# A nanobody against a hemerythrin-like protein

Target, a hemerythrin-like domain-containing protein from Agaricomycetes (possibly a single domain of it): MSTLTDKIKEDHQEMYEYYDNYAKAKGNVDEQARWSRQLTWEVARHAVGEEIVVYPLMEKYMGDLGLKLANEDREQHQDVKQWLYELESIKPGTAEHEMQLKKIMDHLHDHNDSEEVNDLPRLEPHLGTQGSKDAAASFSRTKKFVPTRAHPSAPNKPPYETLAGFLALPVDRLKDLFSAFPTEEMKAKATSS

Starting nanobody: QVQLQESGGGLVQAGDSLRLSCAASGRTFIILFAGWFRQAPGKEREFVAASFFLRIYADSVKGRFTISRNNAKNTVYLQMNSLKPEDTAVYYCVALVVFYSDNNIDIDFAEYWGQGTQVTVSS

Modelled complex:
Amino acid sequence: MSTLTDKIKEDHQEMYEYYDNYAKAKGNVDEQARWSRQLTWEVARHAVGEEIVVYPLMEKYMGDLGLKLANEDREQHQDVKQWLYELESIKPGTAEHEMQLKKIMDHLHDHNDSEEVNDLPRLEPHLGTQGSKDAAASFSRTKKFVPTRAHPSAPNKPPYETLAGFLALPVDRLKDLFSAFPTEEMKAKATSS
Amino acid sequence: QVQLQESGGGLVQAGDSLRLSCAASGRTFIILFAGWFRQAPGKEREFVAASFFLRIYADSVKGRFTISRNNAKNTVYLQMNSLKPEDTAVYYCVALVVFYSDNNIDIDFAEYWGQGTQVTVSS
Repeated sequence: MSTLTDKIKEDHQEMYEYYDNYAKAKGNVDEQARWSRQLTWEVARHAVGEEIVVYPLMEKYMGDLGLKLANEDREQHQDVKQWLYELESIKPGTAEHEMQLKKIMDHLHDHNDSEEVNDLPRLEPHLGTQGSKDAAASFSRTKKFVPTRAHPSAPNKPPYETLAGFLALPVDRLKDLFSAFPTEEMKAKATSS
Repeated sequence: QVQLQESGGGLVQAGDSLRLSCAASGRTFIILFAGWFRQAPGKEREFVAASFFLRIYADSVKGRFTISRNNAKNTVYLQMNSLKPEDTAVYYCVALVVFYSDNNIDIDFAEYWGQGTQVTVSS
């Protein structure tokens, strides 16, 4: 059973796991860089899912309080967006990189806790059980870039069928878009510790 | 529905700059993801740049190209500086567009591509 709150909490925990793996990789520049990129990608997709799905629901159903909370959350996202942008020009393996990512994650912990304690408990009653499950599905599709419509007529057909299909490729095929992601071996090591 | 229209392509010399624009028009919508791909003659279409929460660039253009968005105008830009002959291609705008149901719980996305604009960089 996956409510909207369950999905959001799962994503928050996944971010914390990626950050822990980054911290455990201290002394290994390549692994820290790969965990940092994985974390950045998951933070960005999660944030976009909240901005598209969650915050509009808060505005629609929670009145003036919903608008206020949604705008506060959006401002906190803008801080993260700026700090992630700055992180791109900081070399992994340096103290500066570690300090910047820690700042981001400390901010995200506070932001995520506020969502879990304040925002989502107030939103869920307005959605009801089925509405919450449906919103969770919308959230999952949004962060995975999965379209809900048939593809437009194909004068723009790339070697991949669509942009969304391209972005849904396994992580190792996305490396031309992003620097290398954690290998399956690195992920297996992270889960065994 | 939604239509994407590129503009700003043309013929330039190596080292010049161009700014591509992609205007989205149609019914009320939100752009979830916007980006640029390019295709040189006889080559596969390749990713150039994208904007959603982050700005993402192919290694071949990082530092020279800048993607930006003006959400109020539903327009995406690609500022291309220090152009090289290998940047010659048809440049395509792409967007994932969001439509809300009346209750905002059911959300539709659709993917749209522009028709492309030619960029030619002579040596």

The site spans a helical face of the target, including W41, V48 and I52, and a stretch of loops and helix running from F145 to F178. Residues are numbered sequentially along each chain, without an antibody numbering scheme. Every structure and outcome here is a computational prediction, and nothing has been measured. Each design is built from and compared with the working design, the best so far.

## The CDR3 loop

Q: What follows from Y to V at position 100 in CDR3?

A: Predicted affinity falls sharply. Y100 packs against target I52 and P56 and hydrogen bonds to the I52 backbone, whereas the variant has no reliable pose. Valine probably fails because it lacks both the reach and the hydroxyl.

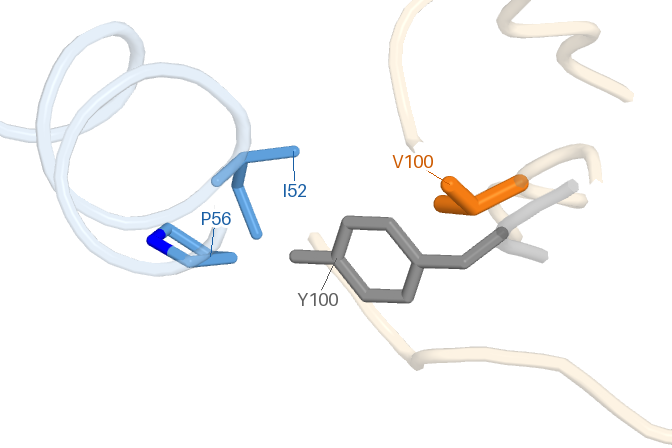
Y to V at position 100 near target I52 and P56, with the old side chain gray, the new one orange and target residues blue. Only one of the repeated predictions is pictured each time, with dashes for its possible hydrogen bonds; the text counts only contacts that most of the models share.

Q: How does D to Q at position 102 in CDR3 fare?

A: The rank is essentially unchanged, and the working design stays. Both residues hydrogen bond to target K60 through their backbone, which may explain why the side chain matters little.

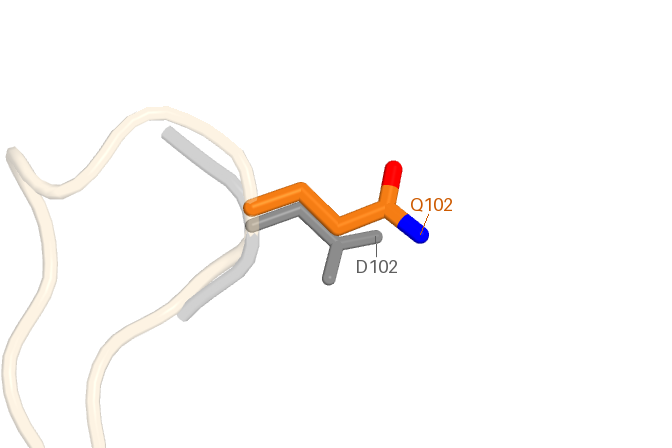
A close-up of D to Q at position 102.

Q: What about N to D at position 104, I to F at 105 and E to T at 111, all in CDR3?

A: The design ranks lower. D104 gains a salt bridge to target K60 and a hydrogen bond to Y61, while F105 trades target L127 for L57 and G131. T111 loses glutamate's hydrogen bonds to the target backbone at L163 and A164, and the pose shifts. That loss may outweigh the gains, though no replacement is isolated.

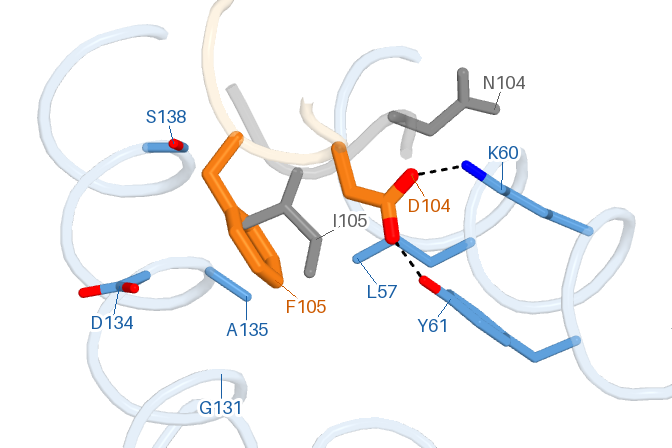
The replacements at 104 and 105, with target L57, K60, Y61 and D134.

Q: How do L to I at position 96, F to L at 99 and N to P at 104 affect CDR3?

A: They are predicted to destabilize the complex greatly. The binder shifts: position 96 moves from target F145 and A164 to L163 and F166, and position 99 lets go of target R149. P104 touches more of the target, but proline may constrain the loop unfavorably.

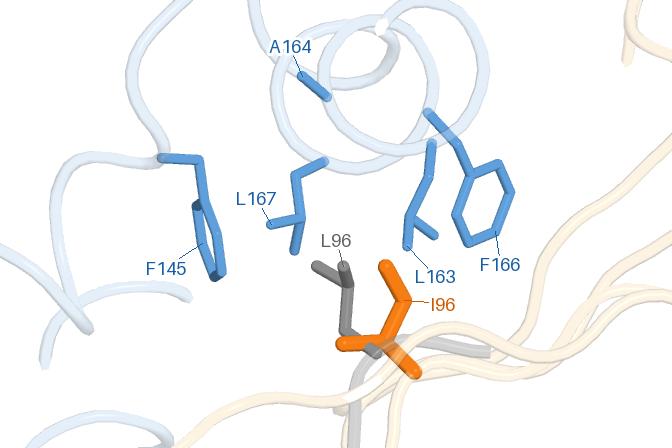
L to I at position 96, with target F145, L163, A164 and F166.

## Contacts across the three loops

Q: What comes of R to V at position 27 (CDR1), F to W at 53 (CDR2) and F to Q at 109 (CDR3)?

A: Predicted affinity rises, and this becomes the working design. V27 removes a positive charge near target R149. W53 keeps phenylalanine's packing on the target helices, reaches V80 and hydrogen bonds to E51, as an indole NH can. Q109 keeps the backbone bonds to target T148 and adds a hydrogen bond to the V146 backbone. Any of these could contribute.

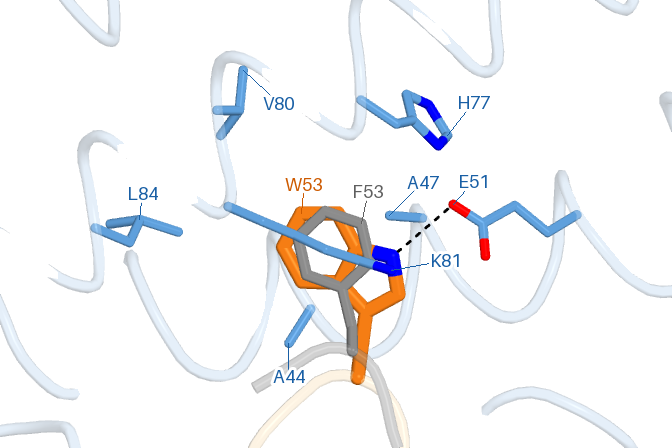
F to W at position 53, with target A44, E51, H77 and V80.

Q: How does a design with L to P at position 32 (CDR1), R to H at 55 and Y to N at 57 (both CDR2) compare?

A: It is far inferior by the score, with no dependable pose. L32 lies against target V48, T142 and F145, while binder R55 has no steady partner and Y57 only grazes the target. Proline is therefore the likeliest culprit, since it shortens the side chain and restricts the backbone.

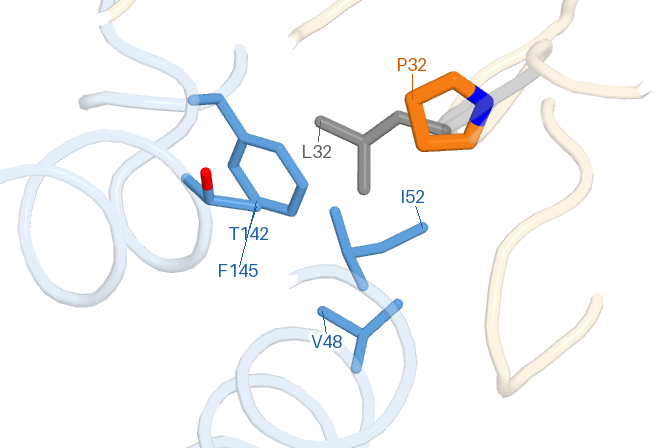
L to P at position 32, overlaid near target V48, T142 and F145.

Q: What happens with F to E at position 52 (CDR2), plus N to D at 103 and E to Y at 111 (CDR3)?

A: The modelled interaction gets much weaker, and the binder's placement becomes uncertain. F52 nestles among target W41, A44, V48 and F145, a poor setting for a charge. Binder N103 bonds to target Y61 through its backbone, and E111 to the backbone of target L163 and A164. The blame cannot be divided.

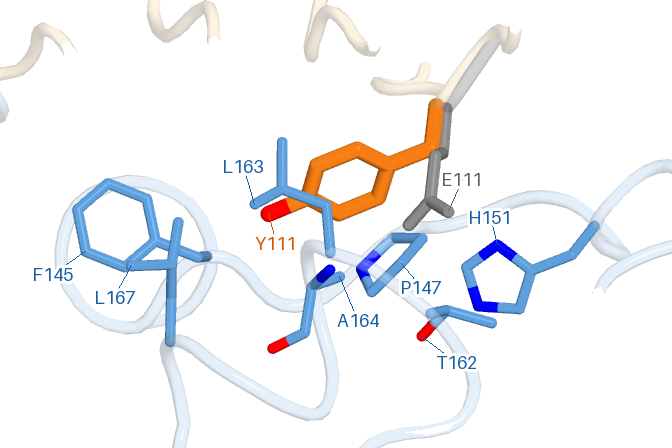
E to Y at position 111, overlaid near target T162, L163 and A164.

Q: What is the effect of F to I at position 33 (CDR1), Y to G at 57 (CDR2) and I to H at 107 (CDR3)?

A: The design ranks far lower. I33 keeps target F145 and L167 but exchanges L163 for F166. G57 gives up a light touch on target L177 and F178, and H107 swaps packing on target V53 and S138 for a hydrogen bond to S138. Binder F47, N103 and I105 also lose contacts, suggesting a wider loosening.

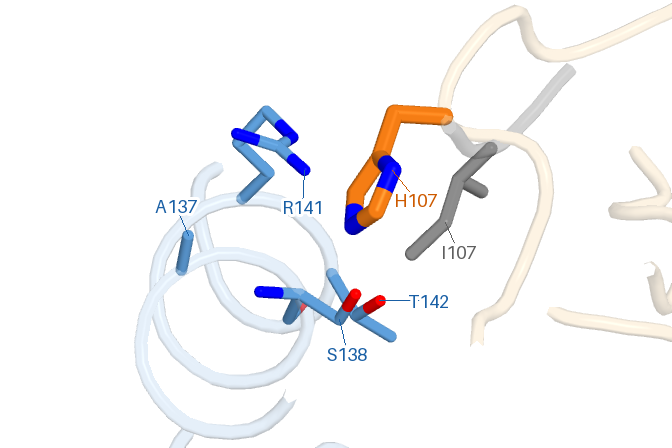
I to H at position 107, overlaid near target S138, R141 and T142.

## Hydrophobic patches and their polar edges

Q: What does V to Q at position 94, at the base of CDR3, do?

A: It is predicted to destabilize the complex severely, leaving no trustworthy pose. V94 rests on target L163, and a longer, polar side chain probably fits that nonpolar spot badly.

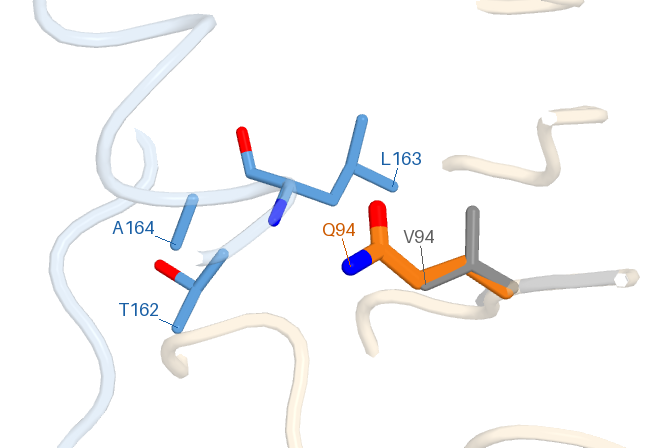
V to Q at position 94, overlaid near target T162, L163 and A164.

Q: What about R to N at position 55 (CDR2), with F to M at 99 and D to S at 108 (CDR3)?

A: Predicted affinity holds about level, so the working design stays. N55 merely brushes target E88. M99 and S108 both release target R149, giving up a salt bridge, and the bond from position 108 to target T148 goes too. These contacts may be dispensable, or offset by new ones from binder W53 and Q109.

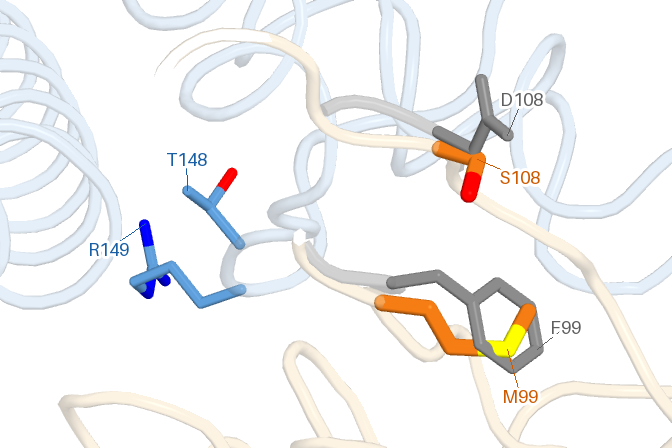
The replacements at 99 and 108, with target T148 and R149.

Q: How does F to I at position 33 in CDR1 fare alone?

A: It is superior by the score and joins the working design. I33 touches the same target residues as phenylalanine, F145, L163 and L167, so its contacts do not explain the gain. The earlier loss with I33 presumably involved the replacements at 57 or 107.

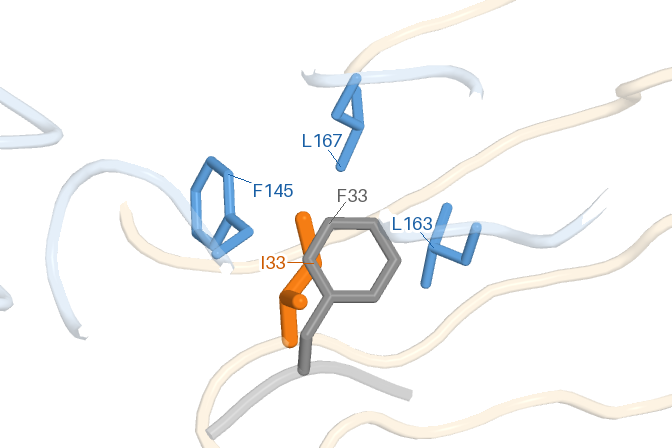
F to I at position 33, with target F145, L163 and L167.

Q: What follows from E to K at position 111 in CDR3?

A: Predicted affinity drops steeply. E111 packs on target H151, T162 and L163 and hydrogen bonds to the L163 and A164 backbone. K111 finds no lasting partner, and the pose shifts. A carboxylate can accept bonds from backbone NH groups, which lysine cannot, so E111 appears to be an anchor.

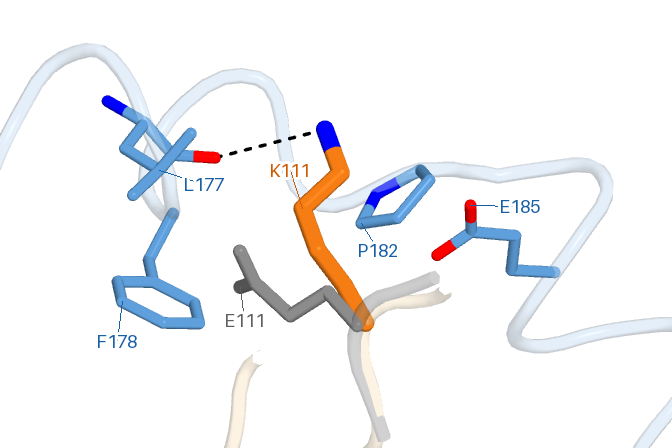
E to K at position 111, overlaid near target L177, F178, P182 and E185.

Q: How do A to W at position 34 (CDR1), D to T at 108 and Q to Y at 109 (CDR3) perform?

A: The modelled interaction gets weaker. Despite its bulk, W34 still only skims target L163. T108 loses the salt bridge to target R149, as serine did without evident cost. Y109 gains a hydrogen bond to target T142 but loses those to V146 and T148, a plausible but unproven cause.

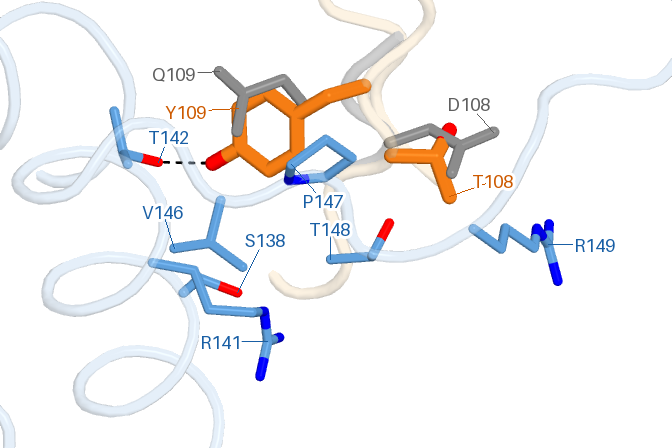
The replacements at 108 and 109, with target T142, V146, T148 and R149.

Q: What does F to D at position 52 in CDR2 do?

A: The design ranks much lower and has no credible pose. F52 packs against target W41, A44, R45, V48 and F145. Aspartate removes the ring and probably buries a charge, which also fits the earlier result with glutamate.

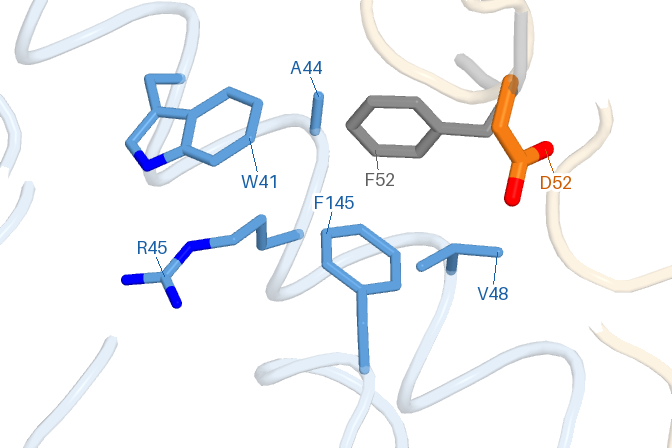
F to D at position 52, overlaid near target W41, V48 and F145.

## CDR3 and its surroundings

Q: What comes of D to E at position 108 in CDR3?

A: The designs are about equal by the score, and D108 stays. Glutamate keeps the salt bridge to target R149 but drops the hydrogen bond to T148, which seems to matter little.

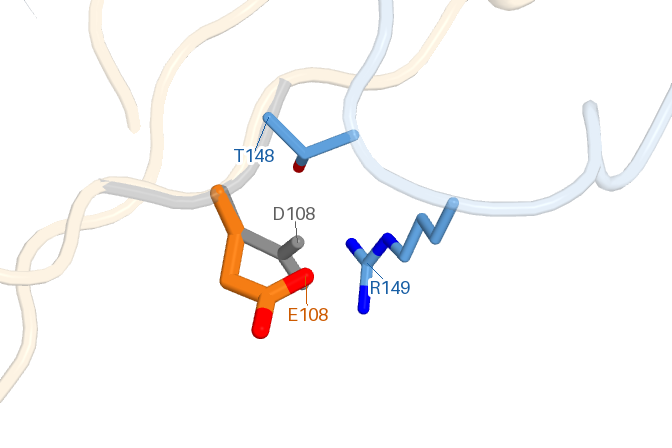
D to E at position 108, with target T148 and R149.

Q: And Q to H at position 109 in CDR3?

A: The modelled interaction is about as strong as before, and Q109 stays. Histidine loses the bond to target V146, gains bonds to T142 and R149, and preserves the backbone pairing with T148. That pairing may count for more than the side chain's particular partners.

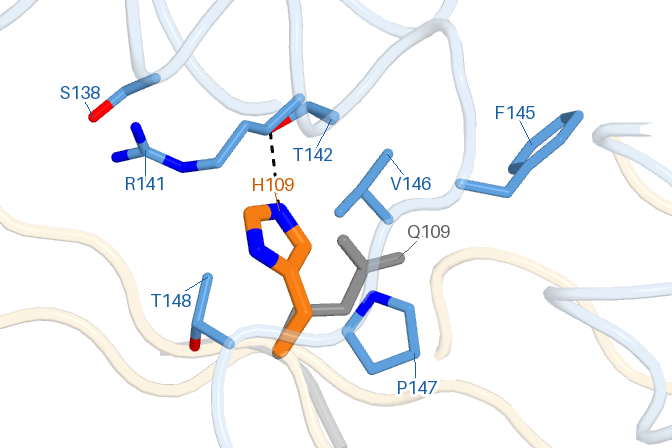
Q to H at position 109, with target T142, V146 and T148.

Q: How does CDR3 respond to I to F at position 105, Q to P at 109 and E to V at 111?

A: Predicted affinity falls a long way, and no convincing pose emerges. I105 packs on target L127, D134 and A135, where phenylalanine adds bulk. P109 has no backbone NH to offer target T148, and V111 cannot make glutamate's side-chain hydrogen bonds. Several anchors are probably disturbed together.

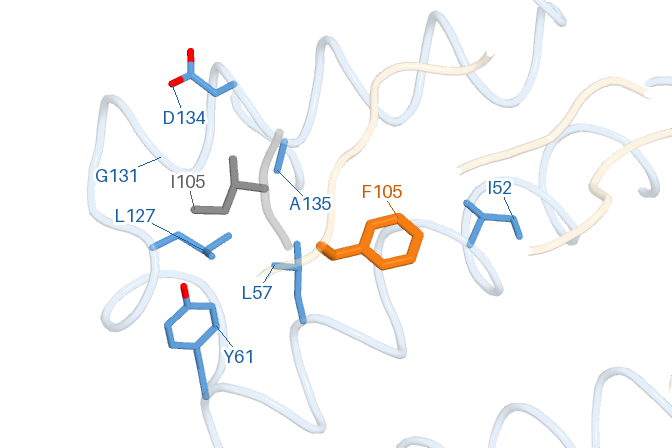
I to F at position 105, overlaid near target L127, D134 and A135.

Q: What happens with R to Y at position 55 (CDR2), plus Y to W at 100 and I to L at 107 (CDR3)?

A: The design is inferior by the score. Y55 loses the salt bridge that arginine now makes with target E88, and L107 loses target V53. W100 still covers target I52 and P56 but lacks the hydrogen bond to the I52 backbone. This fits a role for tyrosine's hydroxyl without isolating it.

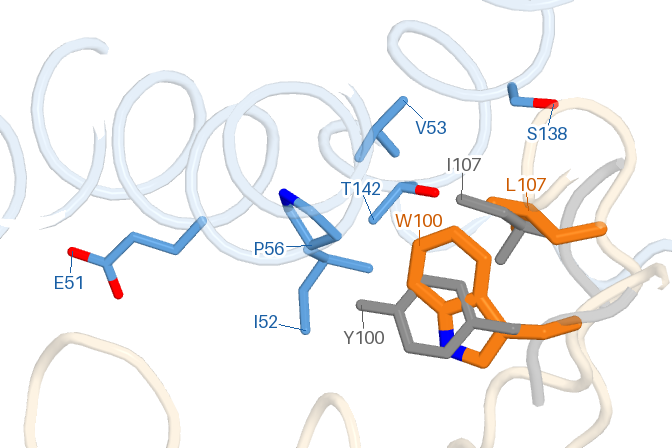
The replacements at 100 and 107, with target I52, V53, P56 and S138.

## The whole interface

The best design carries R to V at position 27, F to I at 33, F to W at 53 and F to Q at 109. It ranks far higher than the start, with a confidently predicted interface.

Its sequence: QVQLQESGGGLVQAGDSLRLSCAASGVTFIILIAGWFRQAPGKEREFVAASFWLRIYADSVKGRFTISRNNAKNTVYLQMNSLKPEDTAVYYCVALVVFYSDNNIDIDQAEYWGQGTQVTVSS

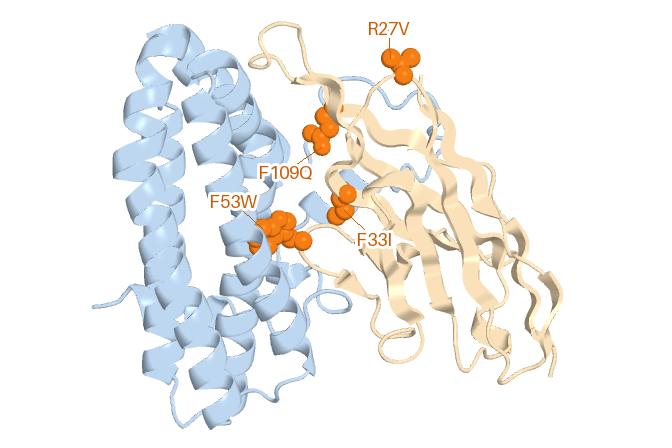
The final complex, with the target pale blue, the binder pale orange and side chains that differ from the start as orange spheres.

The predictions favor a nonpolar core. On the target helices, this means binder F52 against W41 and V48, with L32 nearby and a large aromatic at 53, where tryptophan can also bond to target E51. Around target F145 and L163, they favor compact aliphatic residues such as binder I33 and V94.

They also favor hydrogen bonds to the target's backbone: binder Y100 to I52, binder E111 to L163 and A164, and the backbone of position 109 to T148. Glutamine and histidine both suit 109, and binder positions 102 and 108 allow some variation.

The predictions argue against acids at binder position 52, glutamine at 94, valine at 100 and losing the glutamate at 111. Prolines at 32, 104 and 109 also look risky, although each appears only alongside other replacements.